# Reading a minibinder's interface with artemin

The starting design is an 83-residue helical minibinder that rests its first two helices against strands and loops of its target, mouse artemin. The structures and outcomes described here are computed predictions, and none has been verified by experiment.

Target sequence: AGTRSSRARTTDARGCRLRSQLVPVSALGLGHSSDELIRFRFCSGSCRRARSQHDLSLASLLGAGALRSPPGSRPISQPCCRPTRYEAVSFMDVNSTWRTVDHLSATACGCLG

Starting design: QPPALPSISQMAERVRRAMRLLAESDLSFEEKREIARQQVRQLRKRSSLSREEFREFLRGMAEQARQFGEEMEEIFREIEREQ

Computed backbone of the complex, before any changes:
């Protein structure tokens, strides 16, 4: 007798993954001076496996030369790898004051768009 | 009143935060060591402690580094000896 398997829904974030690096607070562009490092998490990776039919058809049309594109602009034919959740980050500035910046670091990634 | 320099308790929290970040990172031993040295140097610049007081502070931190693993303990023992 044939068997059928039910497949659990896979995640939509293949290729698009959460990365983590230690960065100086001074490099974050926040306007606060601090000597601390913090863990900065961000999303990177391909969302090619999350392409919709629209994305696939757009890519096909572009490859066939069937569309005119504006100069200096290329259509995007896949979703963007973006944070879907964030967390606040705290650090001590140079005046010994604790600072908290909401939504600074990512905690989850997804292919959006 | 002028801005307060960090208290010893605040300095210790800064160092423990650095230890945790480094212990949880994928960095090499040498990278962790250099970052730790840089963090200690920055803390020294903003400290009101004497040279001897700062060395004693670092000895205490090296003892606390054990909770973050042998690698972190080794790094902070080395930094203590460099003072």
């Amino acid at each position: 007798a044939g068997t059928r398997s039910s497949r659990a829904r896979t995640t939509d974030a293949r290729g698009c993954r959460l990365r983590s690096q230690l960065v100086p607070v001074s490099a974050l562009g926040l306007g606060h001076s601090s000597d601390e490092l913090i863990r900065f998490r961000f999303c990177s990776g391909s969302c090619r496996r999350a392409r919709s039919q629209h994305d696939l058809s757009l890519a096909s049309l572009l490859g066939a030369g069937a569309l005119r594109s504006p100069p200096g602009s290329r259509p995007i034919s896949q979703p963007c790898c973006r944070p879907t959740r964030y967390e606040a980050v705290s650090f001590m500035d140079v005046n010994s004051t604790w600072r908290t910046v909401d939504h600074l670091s990512a905690t989850a990634c997804g292919c959006l768009g | 009143q002028p801005p307060a320099l960090p208290s010893i308790s605040q300095m210790a929290e800064r160092v423990r935060r650095a230890m945790r970040l480094l212990a949880e990172s994928d960095l090499s031993f040498e990278e962790k060591r250099e970052i730790a040295r840089q963090q200690v140097r920055q803390l020294r610049k903003r400290s009101s402690l004497s040279r001897e007081e700062f060395r004693e502070f670092l000895r205490g931190m090296a003892e606390q580094a054990r909770q973050f693993g042998e690698e972190m303990e080794e790094i902070f023992r080395e930094i203590e000896r460099e003072q």

On binder helix 1, Gln10 lies against target Met92, Glu13 against target Trp98, and Arg14 against target Glu36 and Met92. Binder Arg17 forms a salt bridge with target Glu36, while binder Leu21 nestles among target Leu22, Leu37 and Arg39. On helix 2, binder Gln39, Gln42 and Arg46 gather around target Asp35.

Mutations always refer to the binder. Each variant is made from, and compared with, the template, meaning the best design so far.

## Helix 1 and the target's strands

Problem: Would you expect p.Arg17Glu/p.Leu21Glu/p.Arg46His to destabilise the binder–target complex?

Solution: Yes, the complex is predicted to be much less stable. In the template, binder Arg17 pairs with target Glu36, binder Arg46 pairs with target Asp35, and binder Leu21 covers a largely hydrophobic patch. The variant cannot be placed reliably, so its contacts are unknown. Lost salt bridges, repulsion and a charge among leucines could all contribute. The template stays.

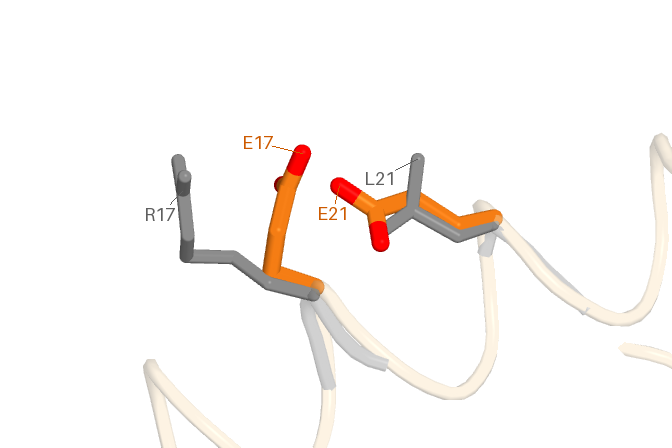
Close-up of p.Leu21Glu and p.Arg17Glu, with old side chains gray and new ones orange; target residues, blue in close-ups, are too distant to be drawn here. These views use one predicted model apiece and draw its polar contacts as dashes; only those that persist from model to model count as bonds in the text.

Problem: Does p.Pro6Leu/p.Ala12Gly/p.Arg14Leu make the binder bind the target better?

Solution: Yes, predicted binding goes up. Binder Leu14 lies against target Glu36 and Met92, as the arginine did, and may suit the nonpolar methionine better. Binder Leu6 grazes target Met92 as well as Ser96, and position 12 makes no lasting contact with either residue in place.

Elsewhere, the backbone of binder Ala4 trades its hydrogen bond to target Ser96 for one to the backbone of target Val94, and binder Arg46 gains a hydrogen bond to target Ser96. Binder Leu21 adds contact with target Ile38 but loses its backbone hydrogen bond to target Arg39. No single mutation can be credited, and all three enter the template.

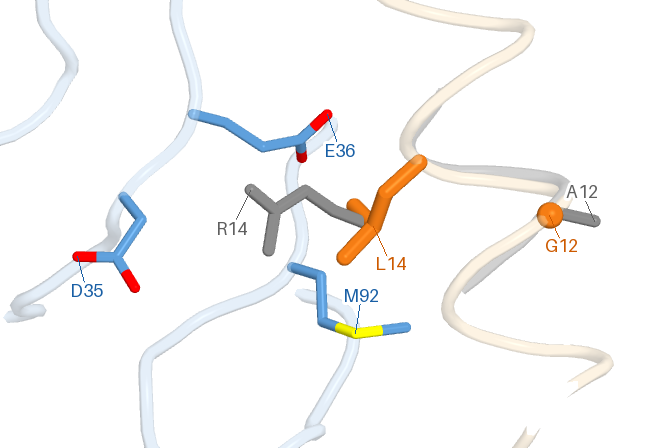
The p.Arg14Leu and p.Ala12Gly sites, with target Asp35, Glu36 and Met92.

## Around target Met92 and Val94

Problem: Does binding get worse or better with p.Pro3His/p.Ala4Glu/p.Arg46His?

Solution: Much worse, according to the prediction. In the template, binder Pro3 and Ala4 lie along the target's Val94–Asn95 loop. Binder Arg46 pairs with target Asp35 and hydrogen-bonds to target Ser96 and the Val94 backbone. No dependable bound arrangement emerges for the variant. Histidine, shorter and mostly neutral, probably cannot replace the arginine, although the loop mutations may also hurt. None is kept.

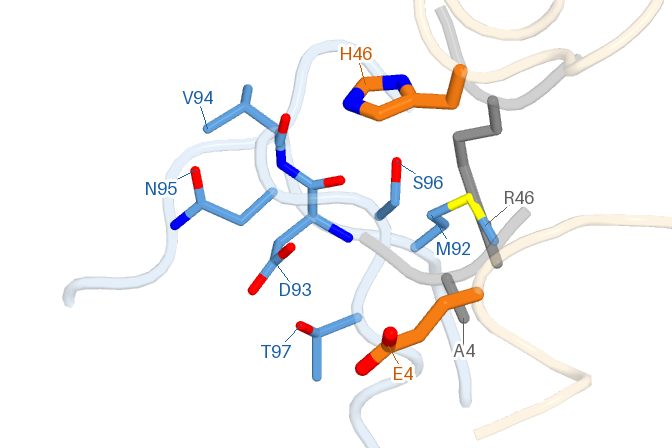
The p.Arg46His and p.Ala4Glu sites, with target residues Met92 through Thr97.

Problem: Summarise the binding consequence of p.Gln10Asn/p.Leu22Trp/p.Arg46Val.

Solution: Greatly reduced predicted binding. Beforehand, binder Gln10 rests on target Met92, and binder Leu22 only brushes the target's own Leu22. Afterwards, the binder's position is uncertain. A valine side chain cannot supply the salt bridge or hydrogen bonds of binder Arg46, a plausible cause, but the shorter asparagine and bulky tryptophan may share the blame. The template is unchanged.

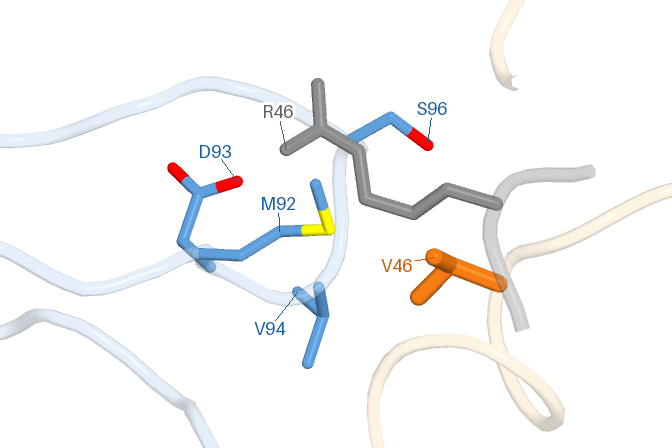
The p.Arg46Val site, with target Met92, Asp93, Val94 and Ser96.

Problem: Would you expect p.Leu14Met/p.Arg33Leu/p.Glu78Gln to destabilise the complex?

Solution: Yes, the modelled complex is strongly destabilised. Of the replaced residues, only binder Leu14 steadily touches the target, at Glu36 and Met92, and the variant has no trustworthy placement. Methionine is a mild substitution at a position that accepts both arginine and leucine, so the contacts do not explain the loss. The variant is set aside.

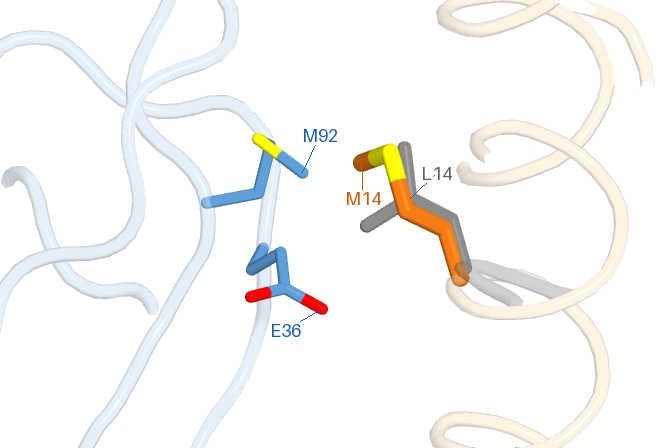
The p.Leu14Met site, with target Glu36 and Met92.

## The target's leucine patch and Asp35 loop

Problem: Does p.Gln10Glu/p.Leu21Glu/p.Arg46His improve binding?

Solution: No, the variant is predicted to bind far worse. In the template, binder Gln10 meets target Met92, and binder Leu21 fits against target Leu22, Leu37, Ile38 and Arg39. The new contacts cannot be read with confidence. Glutamates would bring charge to both largely nonpolar sites, while histidine would probably give up the polar bonds of binder Arg46. The template stands.

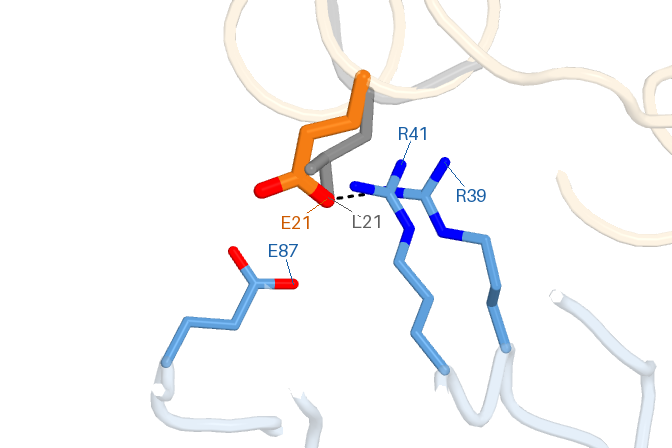
The p.Leu21Glu site, with target Arg39, Arg41 and Glu87.

Problem: Is binding worse or better with p.Glu13Val/p.Leu21Gln/p.Arg46Tyr?

Solution: It is expected to be far worse. The mutations replace binder Glu13, which lies on target Trp98, along with binder Leu21 and Arg46, and leave no convincing bound structure. Glutamine is neutral but may still be too polar for the leucine patch, and tyrosine offers target Asp35 no positive charge. These effects cannot be separated, and nothing is carried forward.

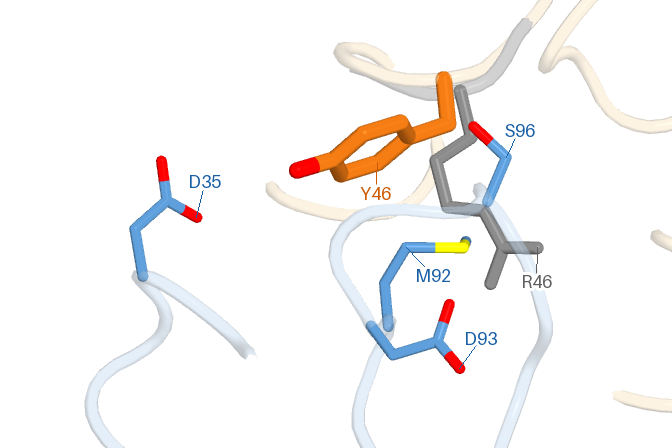
The p.Arg46Tyr site, with target Asp35, Met92, Asp93 and Ser96.

Problem: Sum up what p.Ser25Ala/p.Gln42Ala does to binding.

Solution: Predicted binding is enhanced. Binder Ser25 only skims target Leu22, whereas alanine settles against it, plausibly extending the hydrophobic contact beside binder Leu21. Binder Ala42 still touches target Asp35, as the glutamine did, and alanine's preference for helices may steady helix 2. Either mutation could be responsible, and both join the template.

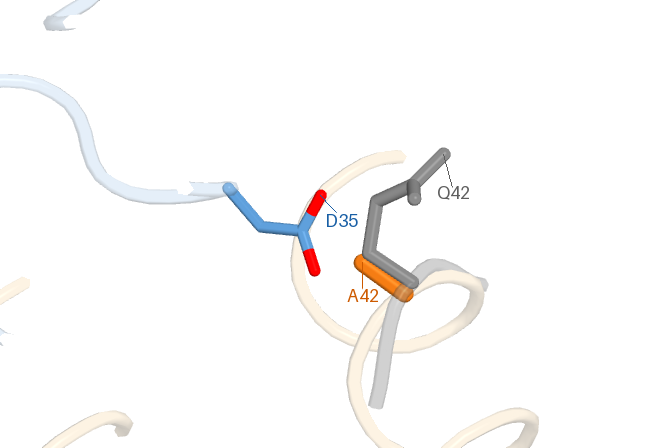
The p.Gln42Ala site, with target Asp35.

Problem: Would you expect p.Arg17Gln/p.Leu21Asp to make the complex less stable?

Solution: Yes, its computed stability falls sharply. Besides pairing with target Glu36, binder Arg17 hydrogen-bonds to the backbone of target Ser90 and lies against target Trp98. The variant's own contacts are unresolved, but glutamine cannot form the salt bridge, and a short, charged aspartate seems ill suited to the patch that binder Leu21 covers. Neither mutation is kept.

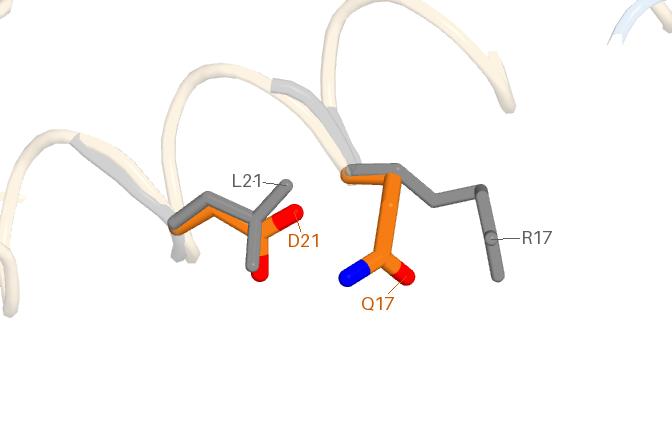
Close-up of p.Leu21Asp and p.Arg17Gln on the binder.

Problem: Does p.Gln10Leu/p.Leu22Val/p.Arg46Asn strengthen binding?

Solution: No, predicted binding is far weaker. In this template, binder Arg46 no longer shows its salt bridge, but it still rests on target Val94 and hydrogen-bonds to that residue's backbone and to target Ser96. The variant finds no reliable position. Asparagine may be too short to make those bonds, though changes to binder Gln10, on target Met92, and the peripheral binder Leu22 could also matter. The template stays.

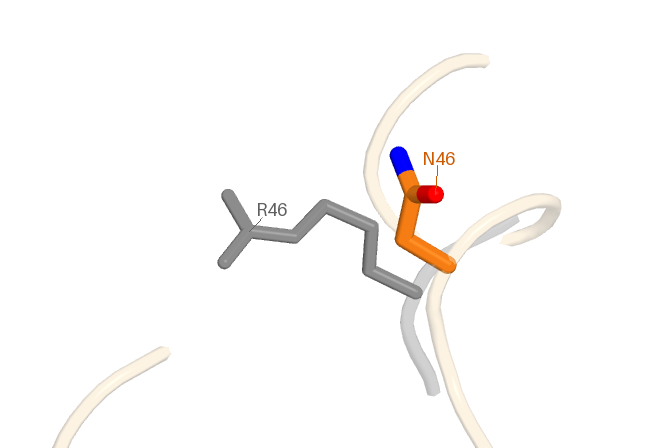
Close-up of p.Arg46Asn on the binder.

## In and around the contact helices

Problem: Does binding get worse or better with p.Ser7Thr/p.Arg41Ala/p.Leu43Ile?

Solution: Better, by prediction. None of these positions holds a steady contact with the target before or after, so direct contacts do not explain the gain. A subtle adjustment of the binder's own fold is possible. All three mutations pass into the template.

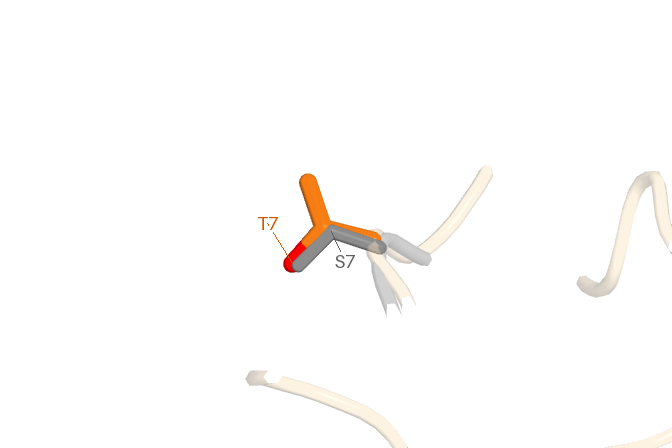
Close-up of p.Ser7Thr on the binder.

Problem: Summarise the effect of p.Met19Ala/p.Arg33Leu/p.Arg51Pro on binding.

Solution: Predicted binding is essentially unaltered. Neither the old nor the new residues engage the target consistently. Hydrogen bonds from the backbone of binder Leu5 to target Ser96, and from binder Arg46 to the backbone of target Asp93, disappear at little apparent cost. The template is retained.

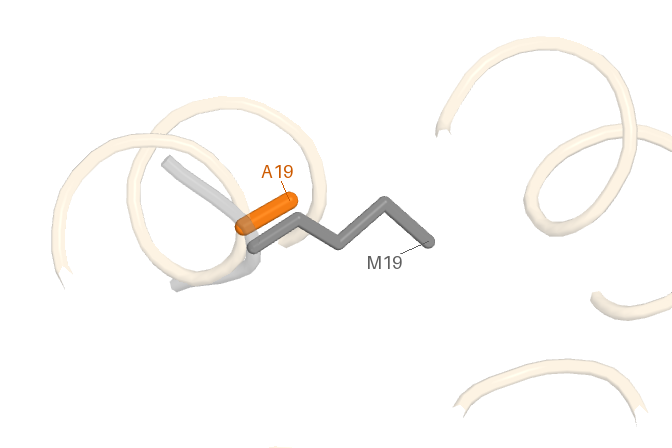
Close-up of p.Met19Ala on the binder.

Problem: Would you expect p.Gln38Glu/p.Arg51Pro to destabilise the complex?

Solution: Yes, a large destabilisation is predicted. Neither position has a lasting target contact in either design. Binder Arg17 gains packing against target Glu36, and the same hydrogen bonds vanish as in the previous variant, so the contacts offer no clear cause. That variant tolerates p.Arg51Pro, which casts suspicion on p.Gln38Glu. Its negative charge might disfavor helix 2's approach to the target's acidic loop, but this is unproven. Both mutations are dropped.

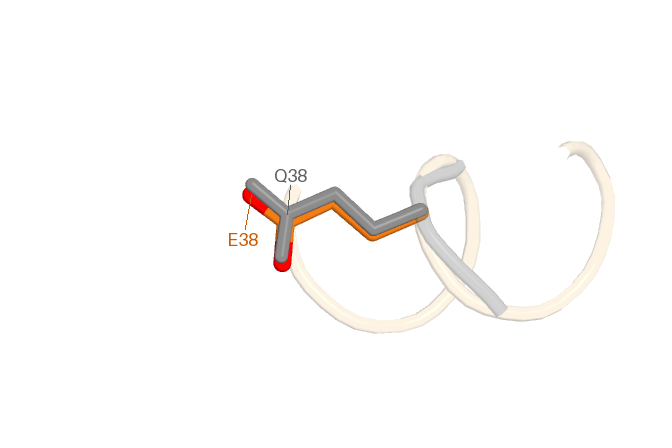
Close-up of p.Gln38Glu on the binder.

Problem: Does p.Arg17Gln/p.Ala42Asn make the binder bind better?

Solution: No, it is expected to bind much worse. In the template, binder Arg17 engages target Glu36, Ser90 and Trp98, and binder Ala42 touches target Asp35. The variant cannot be positioned with confidence. Since position 42 accommodates a similar amide, glutamine, in earlier templates, losing the arginine is the likelier cause, although it is not tested alone. The template is unchanged.

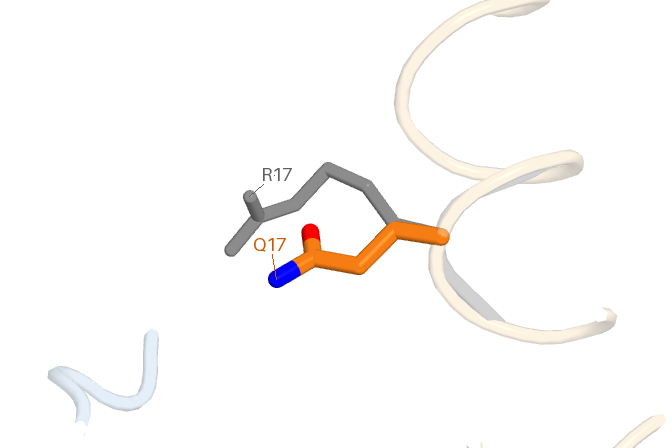
Close-up of p.Arg17Gln on the binder.

## The whole interface

The best design carries p.Pro6Leu/p.Ser7Thr/p.Ala12Gly/p.Arg14Leu/p.Ser25Ala/p.Arg41Ala/p.Gln42Ala/p.Leu43Ile. It is predicted to bind far better than the starting design, and its interface is modelled with moderate confidence.

Final design: QPPALLTISQMGELVRRAMRLLAEADLSFEEKREIARQQVAAIRKRSSLSREEFREFLRGMAEQARQFGEEMEEIFREIEREQ

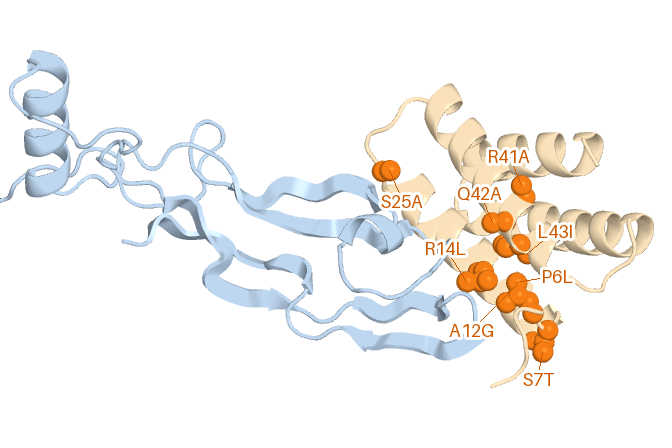
The whole final complex, with the target pale blue, the binder pale orange and side chains that differ from the start as orange spheres.

The predictions favor a binder built around Arg17, Leu21 and Arg46. Position 17 calls for a long, positive side chain to meet target Glu36, Ser90 and Trp98. Position 21 suits a hydrophobic one against target Leu22, Leu37 and Ile38, and position 46 a long hydrogen-bond donor reaching target Asp93, Val94 and Ser96. Every variant that replaces any of these fares far worse, though always with accompanying mutations.

Around this core, the favored design has nonpolar Leu14 and small Ala25 and Ala42. It keeps binder Gln10 on target Met92, binder Glu13 on target Trp98, binder Glu24 paired with target Arg39, and binder Gln39 hydrogen-bonded to the backbone of target Asp35. The predictions argue against removing either key arginine, putting a polar or acidic side chain at binder position 21 and, more tentatively, adding negative charge at binder position 38.